Mutating a nanobody against a Streptococcus equi DUF1700 protein

The target is the DUF1700 domain-containing protein of Streptococcus equi: MTKQDFLDKLKQQINHLPQKDYQEIIDHFTEYFDEAGPDHEQAILKELGNPEDIAKELLKALDLPEKNRRR

The starting binder is a nanobody, numbered sequentially along its chain: QVQLVESGGGLVQAGGSLRLSCAASGISLMLNDLAWYRQDPGKQRALVARINMLGRAKYDDSVKGRFTISRDNAKNTVHLQMNSLKPEDTAVYYCNAEAPFTDAEYWGQGTQVTVSS

Backbone model:
């Protein structure tokens, strides 16, 4: 899995959020990869794991609505 | 090697102010929840303030309105502004970083805050 694949899947899991929260989250992860640099990209991807699981934990940690909370 | 280093503690008169700083090396704090804890002799560490990666802060009731936690991702730091200090605020203060996505948790060595009357 590449950095771009991870970010694309993360976007799909949080695209229900208001634009400000969505963009802030994506910008945070983008900056996190950029600061680490390409040599650390694969280690970060392995540590983070499945982007769907990361999205669930992220939304809980930030007190943001989970996807599919609608009835 | 991951390291958190606190600074800015010391002796201050009641009613005074201090600003604690915590600098990280070996990790980026960007995806971490950050916190300040205090420890009294013989007791477990107690939460004083926390701030998540989007900058939302929560405080122990005893410090609300007096203390402000903030983070500076560009400098890889977290801070605690301590105003209107009381002798009861005397403790060792610890910086904490916790990754919500892993079991990783990091602590500083602590900095002494002493408030004299």
């Amino acid at each position: 899995m590449t950095k771009q694949d991870f970010l694309d899947k993360l976007k799909q899991q949080i695209n229900h959020l208001p634009q400000k929260d969505y963009q802030e989250i994506i910008d945070h992860f983008t900056e996190y990869f950029d600061e680490a640099g390409p040599d650390h990209e694969q280690a970060i991807l392995k540590e983070l794991g499945n982007p769907e699981d990361i999205a669930k934990e992220l939304l809980k940690a930030l007190d943001l609505p989970e996807k599919n909370r609608r009835r | 090697q991951v390291q958190l280093v606190e600074s800015g503690g010391g002796l201050v008169q009641a009613g005074g102010s201090l600003r604690l700083s915590c600098a990280a090396s070996g990790i980026s704090l960007m995806l971490n929840d950050l916190a300040w804890y205090r420890q009294d002799p013989g007791k477990q560490r107690a939460l004083v303030a926390r701030i998540n990666m989007l900058g939302r802060a929560k405080y122990d009731d005893s410090v609300k309105g007096r203390f402000t936690i903030s983070r500076d991702n560009a400098k890889n730091t977290v801070h605690l502004q301590m105003n209107s200090l009381k002798p009861e605020d005397t403790a060792v203060y610890y910086c904490n970083a916790e990754a919500p996505f892993t079991d990783a948790e990091y602590w500083g060595q602590g900095t002494q805050v002493t408030v004299s009357s």

Every structure and every effect on binding here is a model's prediction, not a measurement.

Problem 1. The binder's F101, in CDR3, rests against target F29, I54, E57 and L58. What does F101->Y do?

Solution. By the model, the mutant is far less likely to bind, and it has no reliable pose. Tyrosine adds only a hydroxyl, which may be costly to bury in this mostly hydrophobic patch.

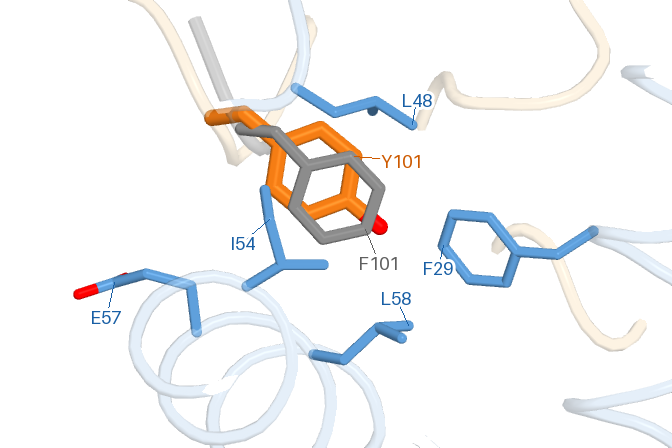
F101->Y is shown near target F29, I54, E57 and L58, with the old side chain gray, the new one orange and the target's residues blue. Only one of the repeated predictions is pictured each time, with dashes for its possible hydrogen bonds; the discussion ignores those that don't recur across predictions.

Problem 2. In the binder's CDR2, L54 contacts target E24 and L62, while R56 grazes target L62 and L64. How do L54->V and R56->E fare alongside F101->L?

Solution. Predicted binding becomes far less likely, with no dependable placement. Shrinking two hydrophobic side chains and bringing a negative charge toward an acidic surface could each contribute.

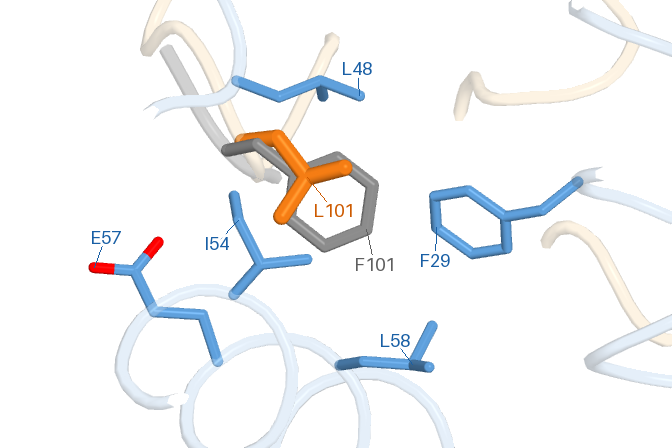
F101->L is laid onto the parent's pose, near target F29, I54 and L58.

Problem 3. The binder's N52 lies against target L62. What follows from N52->T, with R56->K at the edge of the site and F101->L at the hydrophobic patch?

Solution. The model rates this variant much less likely to bind and cannot place it firmly. F101->L is shared with the previous trial, but neither trial isolates it.

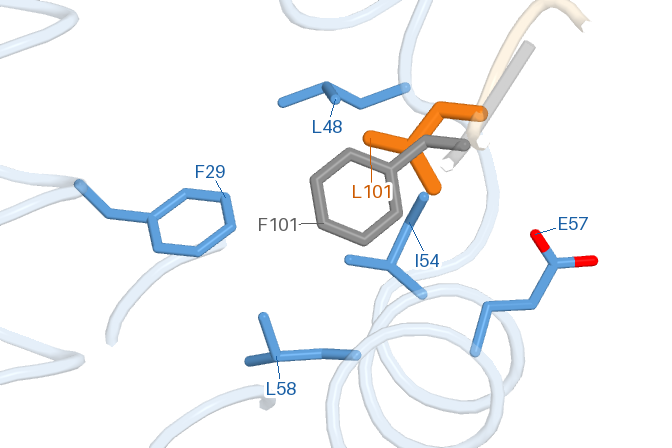
F101->L is overlaid on the parent's pose, beside target F29, I54 and L58.

Problem 4. The binder's P100, in CDR3, touches target A61. What happens when P100->K joins L54->Y and R56->V, both near target L62?

Solution. The modelled chance of binding falls steeply, and the pose is uncertain. Lysine puts a charge beside a nonpolar contact and tyrosine may crowd CDR2, though both explanations are guesses.

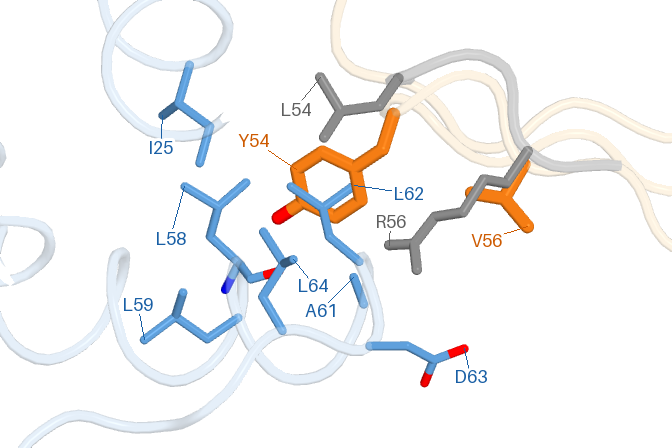
L54->Y and R56->V are laid onto the parent's pose, near target I25, L62 and L64.

Problem 5. The binder's S28, in CDR1, sits against target Y32. How does S28->R do with the CDR2 mutations L54->I and R56->Y?

Solution. Binding is far less likely, according to the model. No trustworthy pose emerges, so contacts cannot say which mutation matters.

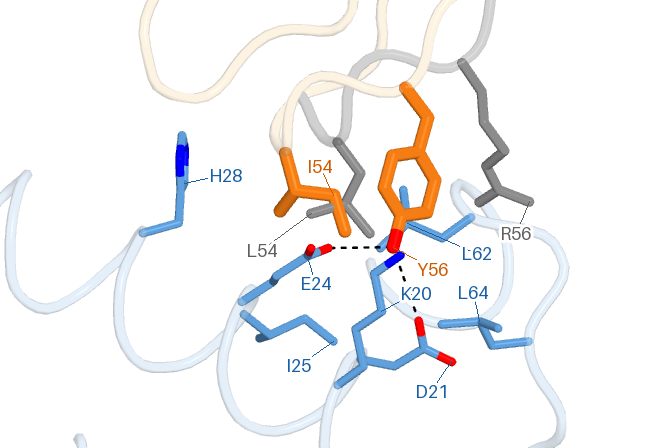
L54->I and R56->Y appear with target D21, E24, I25 and L62.

Problem 6. In the binder's CDR3, P100 meets target A61 and A104 has no lasting contact. What do P100->L and A104->Q do?

Solution. This variant is more likely to bind, by the model, and becomes the parent sequence. L100 still meets target A61, and Q104 makes no consistent contact. Leucine offers more hydrophobic surface and a freer backbone than proline, which may help, but the two mutations cannot be separated.

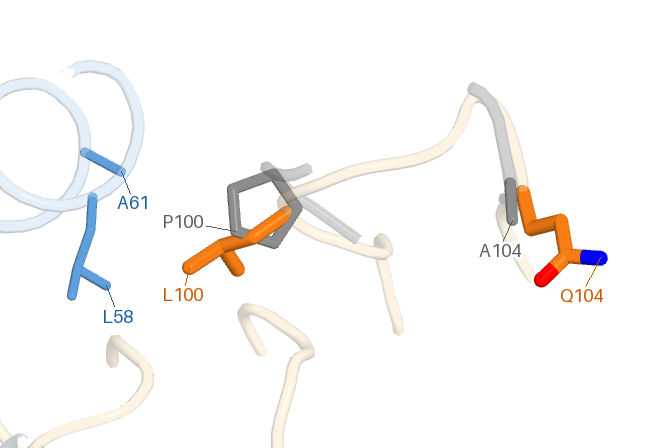
P100->L and A104->Q are shown with target L58 and A61.

Problem 7. Now the binder's S28 brushes target Y32, L54 contacts target E24, I25 and L62, and F101 keeps its patch. What comes of S28->V, L54->F and F101->N?

Solution. The prediction is a much lower likelihood of binding, without a settled pose. Polar asparagine seems ill suited to the patch that F101 fills, although the other mutations may also hurt.

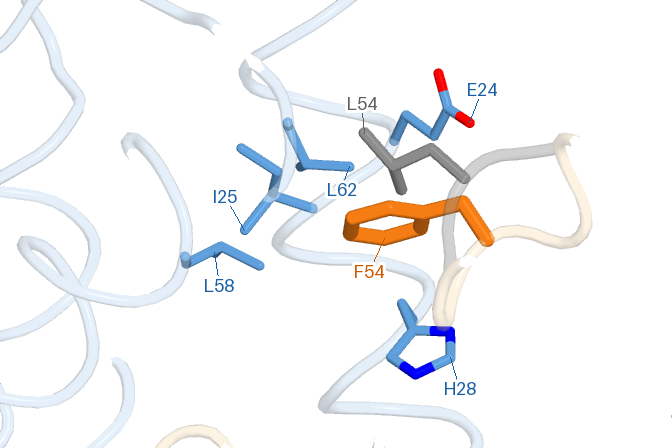
L54->F is shown among target E24, I25, H28 and L62.

Problem 8. The binder's M30, in CDR1, lies along target H28, E31 and Y32, with a backbone hydrogen bond to H28. What does M30->R do?

Solution. The model finds binding far less likely and gives no reliable pose. Arginine might be expected to suit the acidic residues nearby, so charge alone does not explain this result.

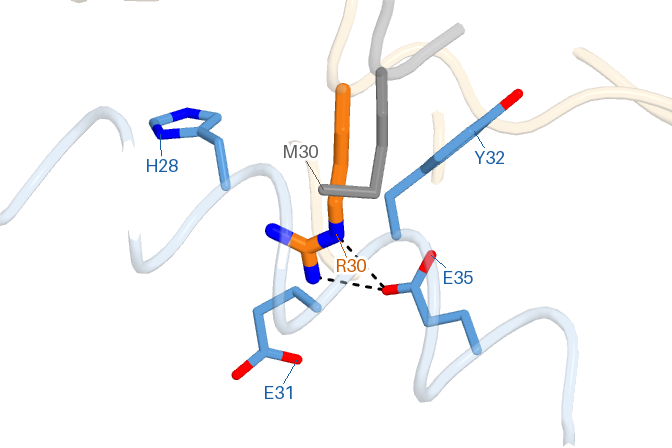
M30->R is shown beside target H28, E31, Y32 and E35.

Problem 9. The binder's M53 rests on target H28 and L58, flanked by binder N52 and L54, which both touch target L62. What is the effect of N52->L, M53->D and L54->K?

Solution. The variant is much less likely to bind in the model, which cannot position it. Two hydrophobic side chains become charged, and burying them against the target's leucines is probably expensive.

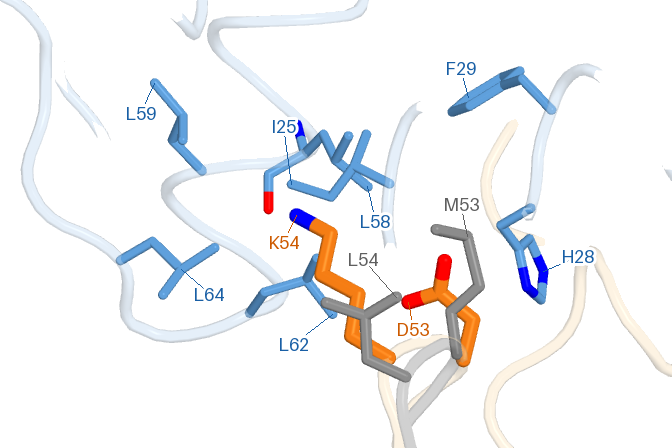
M53->D and L54->K are laid onto the parent's pose, near target I25, H28, L58 and L62.

Problem 10. The binder's S28 skims target Y32, and L54 reaches target E24, I25 and L62. How do S28->D and L54->I fare?

Solution. Modelled binding is far less likely. D28 lies near the like charge of target E35, and I54 on the binder keeps only target L62. Repulsion and a poorer fit plausibly outweigh a new contact between binder M53 and target F29.

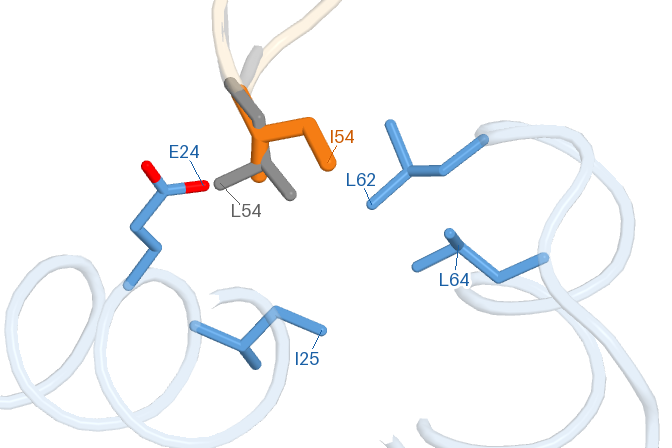
L54->I is shown with target E24, I25, L62 and L64.

Problem 11. The binder's D33, in CDR1, has no stable contact with the target. What does D33->T do?

Solution. It makes binding more likely, by the model, and joins the parent sequence. T33 only grazes target A61, but the interface rearranges. Binder M53 gains target F29, and binder L100 takes over target E57 and L58 from F101, which also leaves target F29. Removing a negative charge near this acidic, partly hydrophobic face may let the loops settle differently.

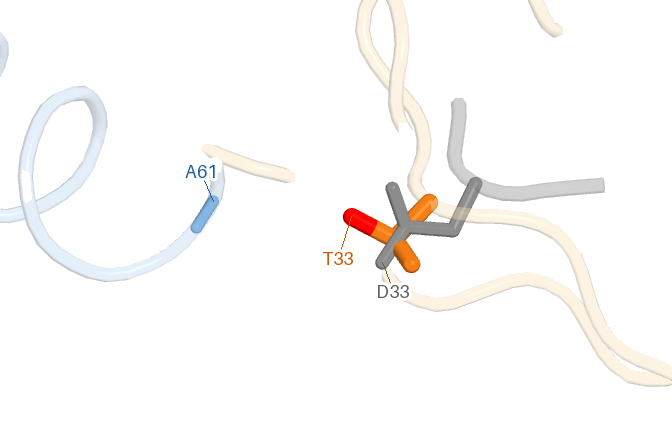
D33->T is shown next to target A61.

Problem 12. In this parent sequence, binder M30 still contacts target H28, E31 and Y32. What does M30->R do here?

Solution. The predicted likelihood of binding drops sharply. R30 forms a salt bridge with target E35, which binder S28 also hydrogen-bonds, but loses target H28 and Y32. Meanwhile binder R56 and K58 lose salt bridges to target E24 and D63, respectively. The gains in CDR1 appear to come at CDR2's expense.

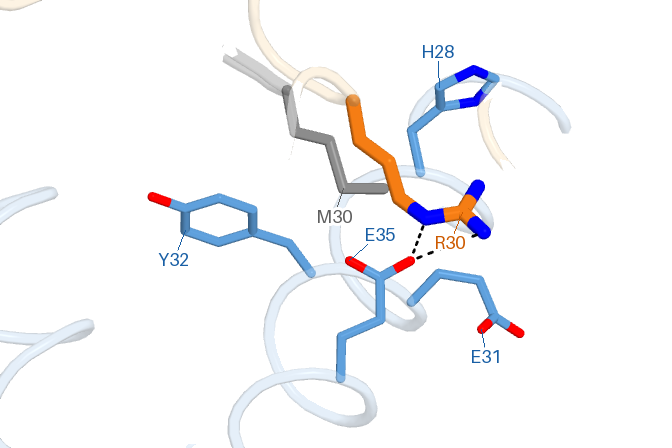
M30->R appears with target H28, E31, Y32 and E35.

Problem 13. The binder's T33 lightly touches target A61, and L100 leans on target E57 and L58. What if T33->N and L100->V accompany M30->R, beside target H28, E31 and Y32?

Solution. By the model, this combination is far less likely to bind, and its pose is unresolved. M30->R alone already costs heavily in this parent, so little can be concluded about the other two.

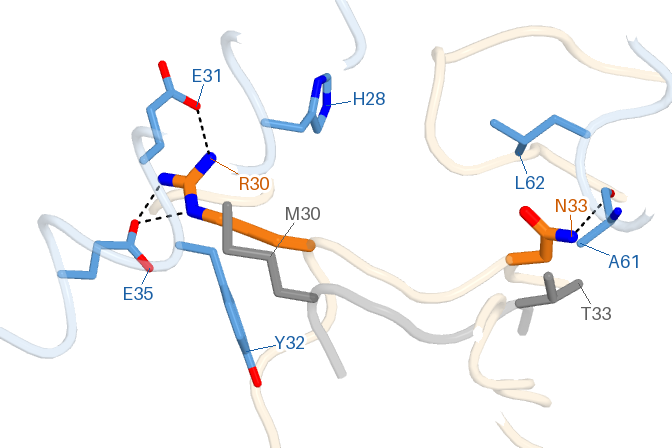
M30->R and T33->N are shown with target H28, E31, E35 and A61.

Problem 14. The binder's R56 now forms salt bridges with target D21 and E24. What follows from R56->I, with T33->A near target A61 and L100->I near target L58?

Solution. Binding becomes much less likely in the prediction, with no firm placement. Isoleucine cannot pair with acidic side chains, a plausible cause that this trial does not isolate.

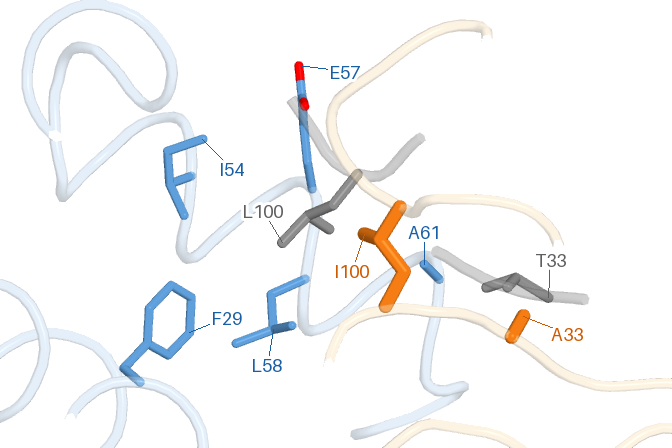
L100->I and T33->A are shown near target E57, L58 and A61.

Problem 15. Binder M30 lies along target H28, E31 and Y32, L100 meets target E57 and L58, and Q104 has no regular partner. What do M30->F, L100->V and Q104->D do?

Solution. The variant is about as likely to bind as the parent sequence, by the model, and is not kept. F30 preserves methionine's contacts and adds target E35, while D104 stays unengaged. V100 shifts to target A61, and binder F101 leaves target E47 to return to target F29, E57 and L58. The two CDR3 side chains seem able to trade places on this patch.

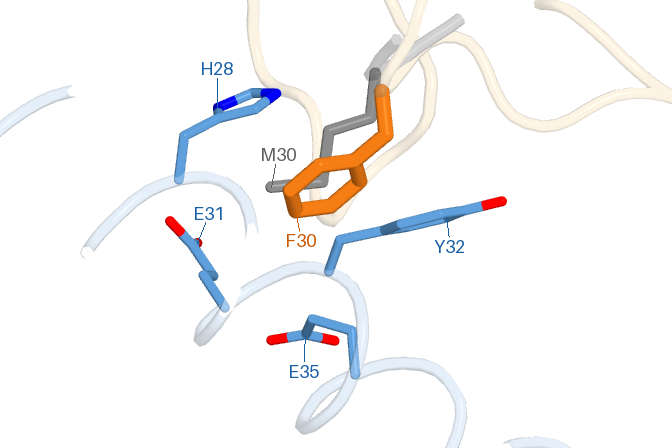
M30->F is shown against target H28, E31, Y32 and E35.

Problem 16. Binder S28 brushes target Y32, N52 contacts target L62, and R56 pairs with target D21 and E24. How do S28->A, N52->L and R56->G fare?

Solution. The model makes binding far less likely and finds no convincing pose. Glycine gives up arginine's salt bridges and loosens the loop, which may account for part of the loss.

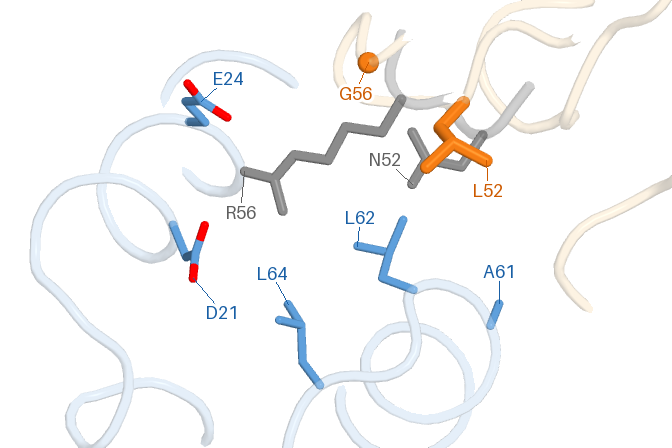
N52->L and R56->G are shown with target D21, E24 and L62.

Problem 17. The binder's K58, in CDR2, forms a salt bridge with target D63, in the loop after a helix. What does K58->R do?

Solution. The mutant is less likely to bind, by the model. R58 makes only glancing contact with target D63. The charge is unchanged, so the bridge probably depends on lysine's shape and reach.

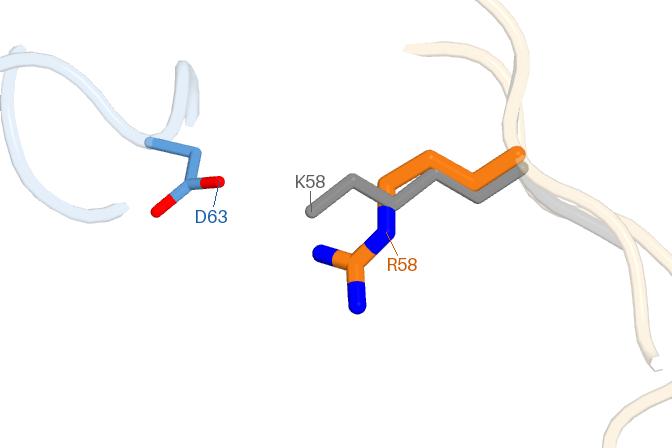
K58->R is shown beside target D63.

Problem 18. Binder S28 skims target Y32, R56 bridges to target D21 and E24, and F101 now rests on target E47 and L48. What comes of S28->Q, R56->K and F101->Y?

Solution. Predicted binding is much less likely. Q28 grazes target Y32 and E35, and Y101 keeps phenylalanine's contacts, but K56 has no lasting partner. The lost salt bridges are the clearest suspect, as lysine is shorter than arginine and offers fewer hydrogen bonds.

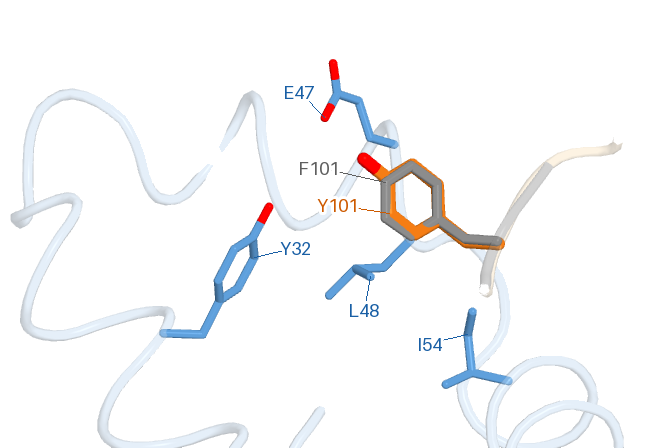
F101->Y is shown with target Y32, E47, L48 and I54.

Problem 19. Binder M30 contacts target H28, E31 and Y32, A99 in CDR3 has no steady partner, and F101 lies on target E47 and L48. What do M30->R, A99->G and F101->T do?

Solution. Together they make binding more likely, by the model, and are kept. R30 holds target H28, E31 and Y32 while adding a salt bridge to target E35. G99 makes no consistent contact, and T101 just brushes target E47 and I54. Binder R56 loses target E24, but binder K58 keeps target D63, unlike in trial 12. Since M30->R alone hurts, a slimmer, more flexible CDR3 may be what lets CDR1 and CDR2 engage together.

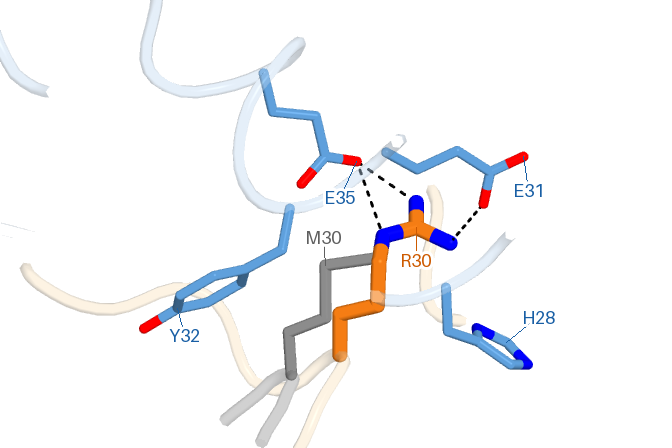
M30->R is shown among target H28, E31, Y32 and E35.

The best design carries M30->R, D33->T, A99->G, P100->L, F101->T and A104->Q. The model places it with confidence and rates it far more likely to bind than the starting nanobody.

Its sequence is: QVQLVESGGGLVQAGGSLRLSCAASGISLRLNTLAWYRQDPGKQRALVARINMLGRAKYDDSVKGRFTISRDNAKNTVHLQMNSLKPEDTAVYYCNAEGLTTDQEYWGQGTQVTVSS

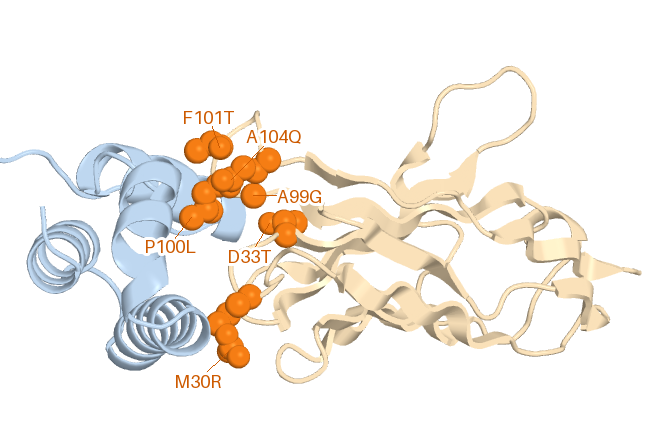
The whole final complex shows the target in pale blue and the binder in pale orange, with side chains that differ from the start as orange spheres.

The predictions favor a hydrophobic center on this target's helices. Binder L31 covers target H28, F29 and Y32, binder M53 covers target I25, H28, L58 and L62, and binder L100 covers target I54 and L58. Binder N52 and L54 also rest on target L62. Every variant that replaces binder L54 does poorly, though always with other mutations present.

Around that center, the predictions favor positive or hydrogen-bonding side chains facing the target's acids. Binder R56 pairs with target D21, K58 with target D63, and Q104 with target E47, while binder S28 and R30 share target E35. Shape appears to matter as well as charge, since lysine outperforms arginine at binder position 58.

The model's results argue against aspartate at binder positions 28 and 33, charges in the hydrophobic center, and giving up R56. They also favor judging the loops together. Arginine at binder position 30 is favored only alongside G99 and T101, and the ring at position 101 proves dispensable only in that combination, with L100 covering much of its original patch.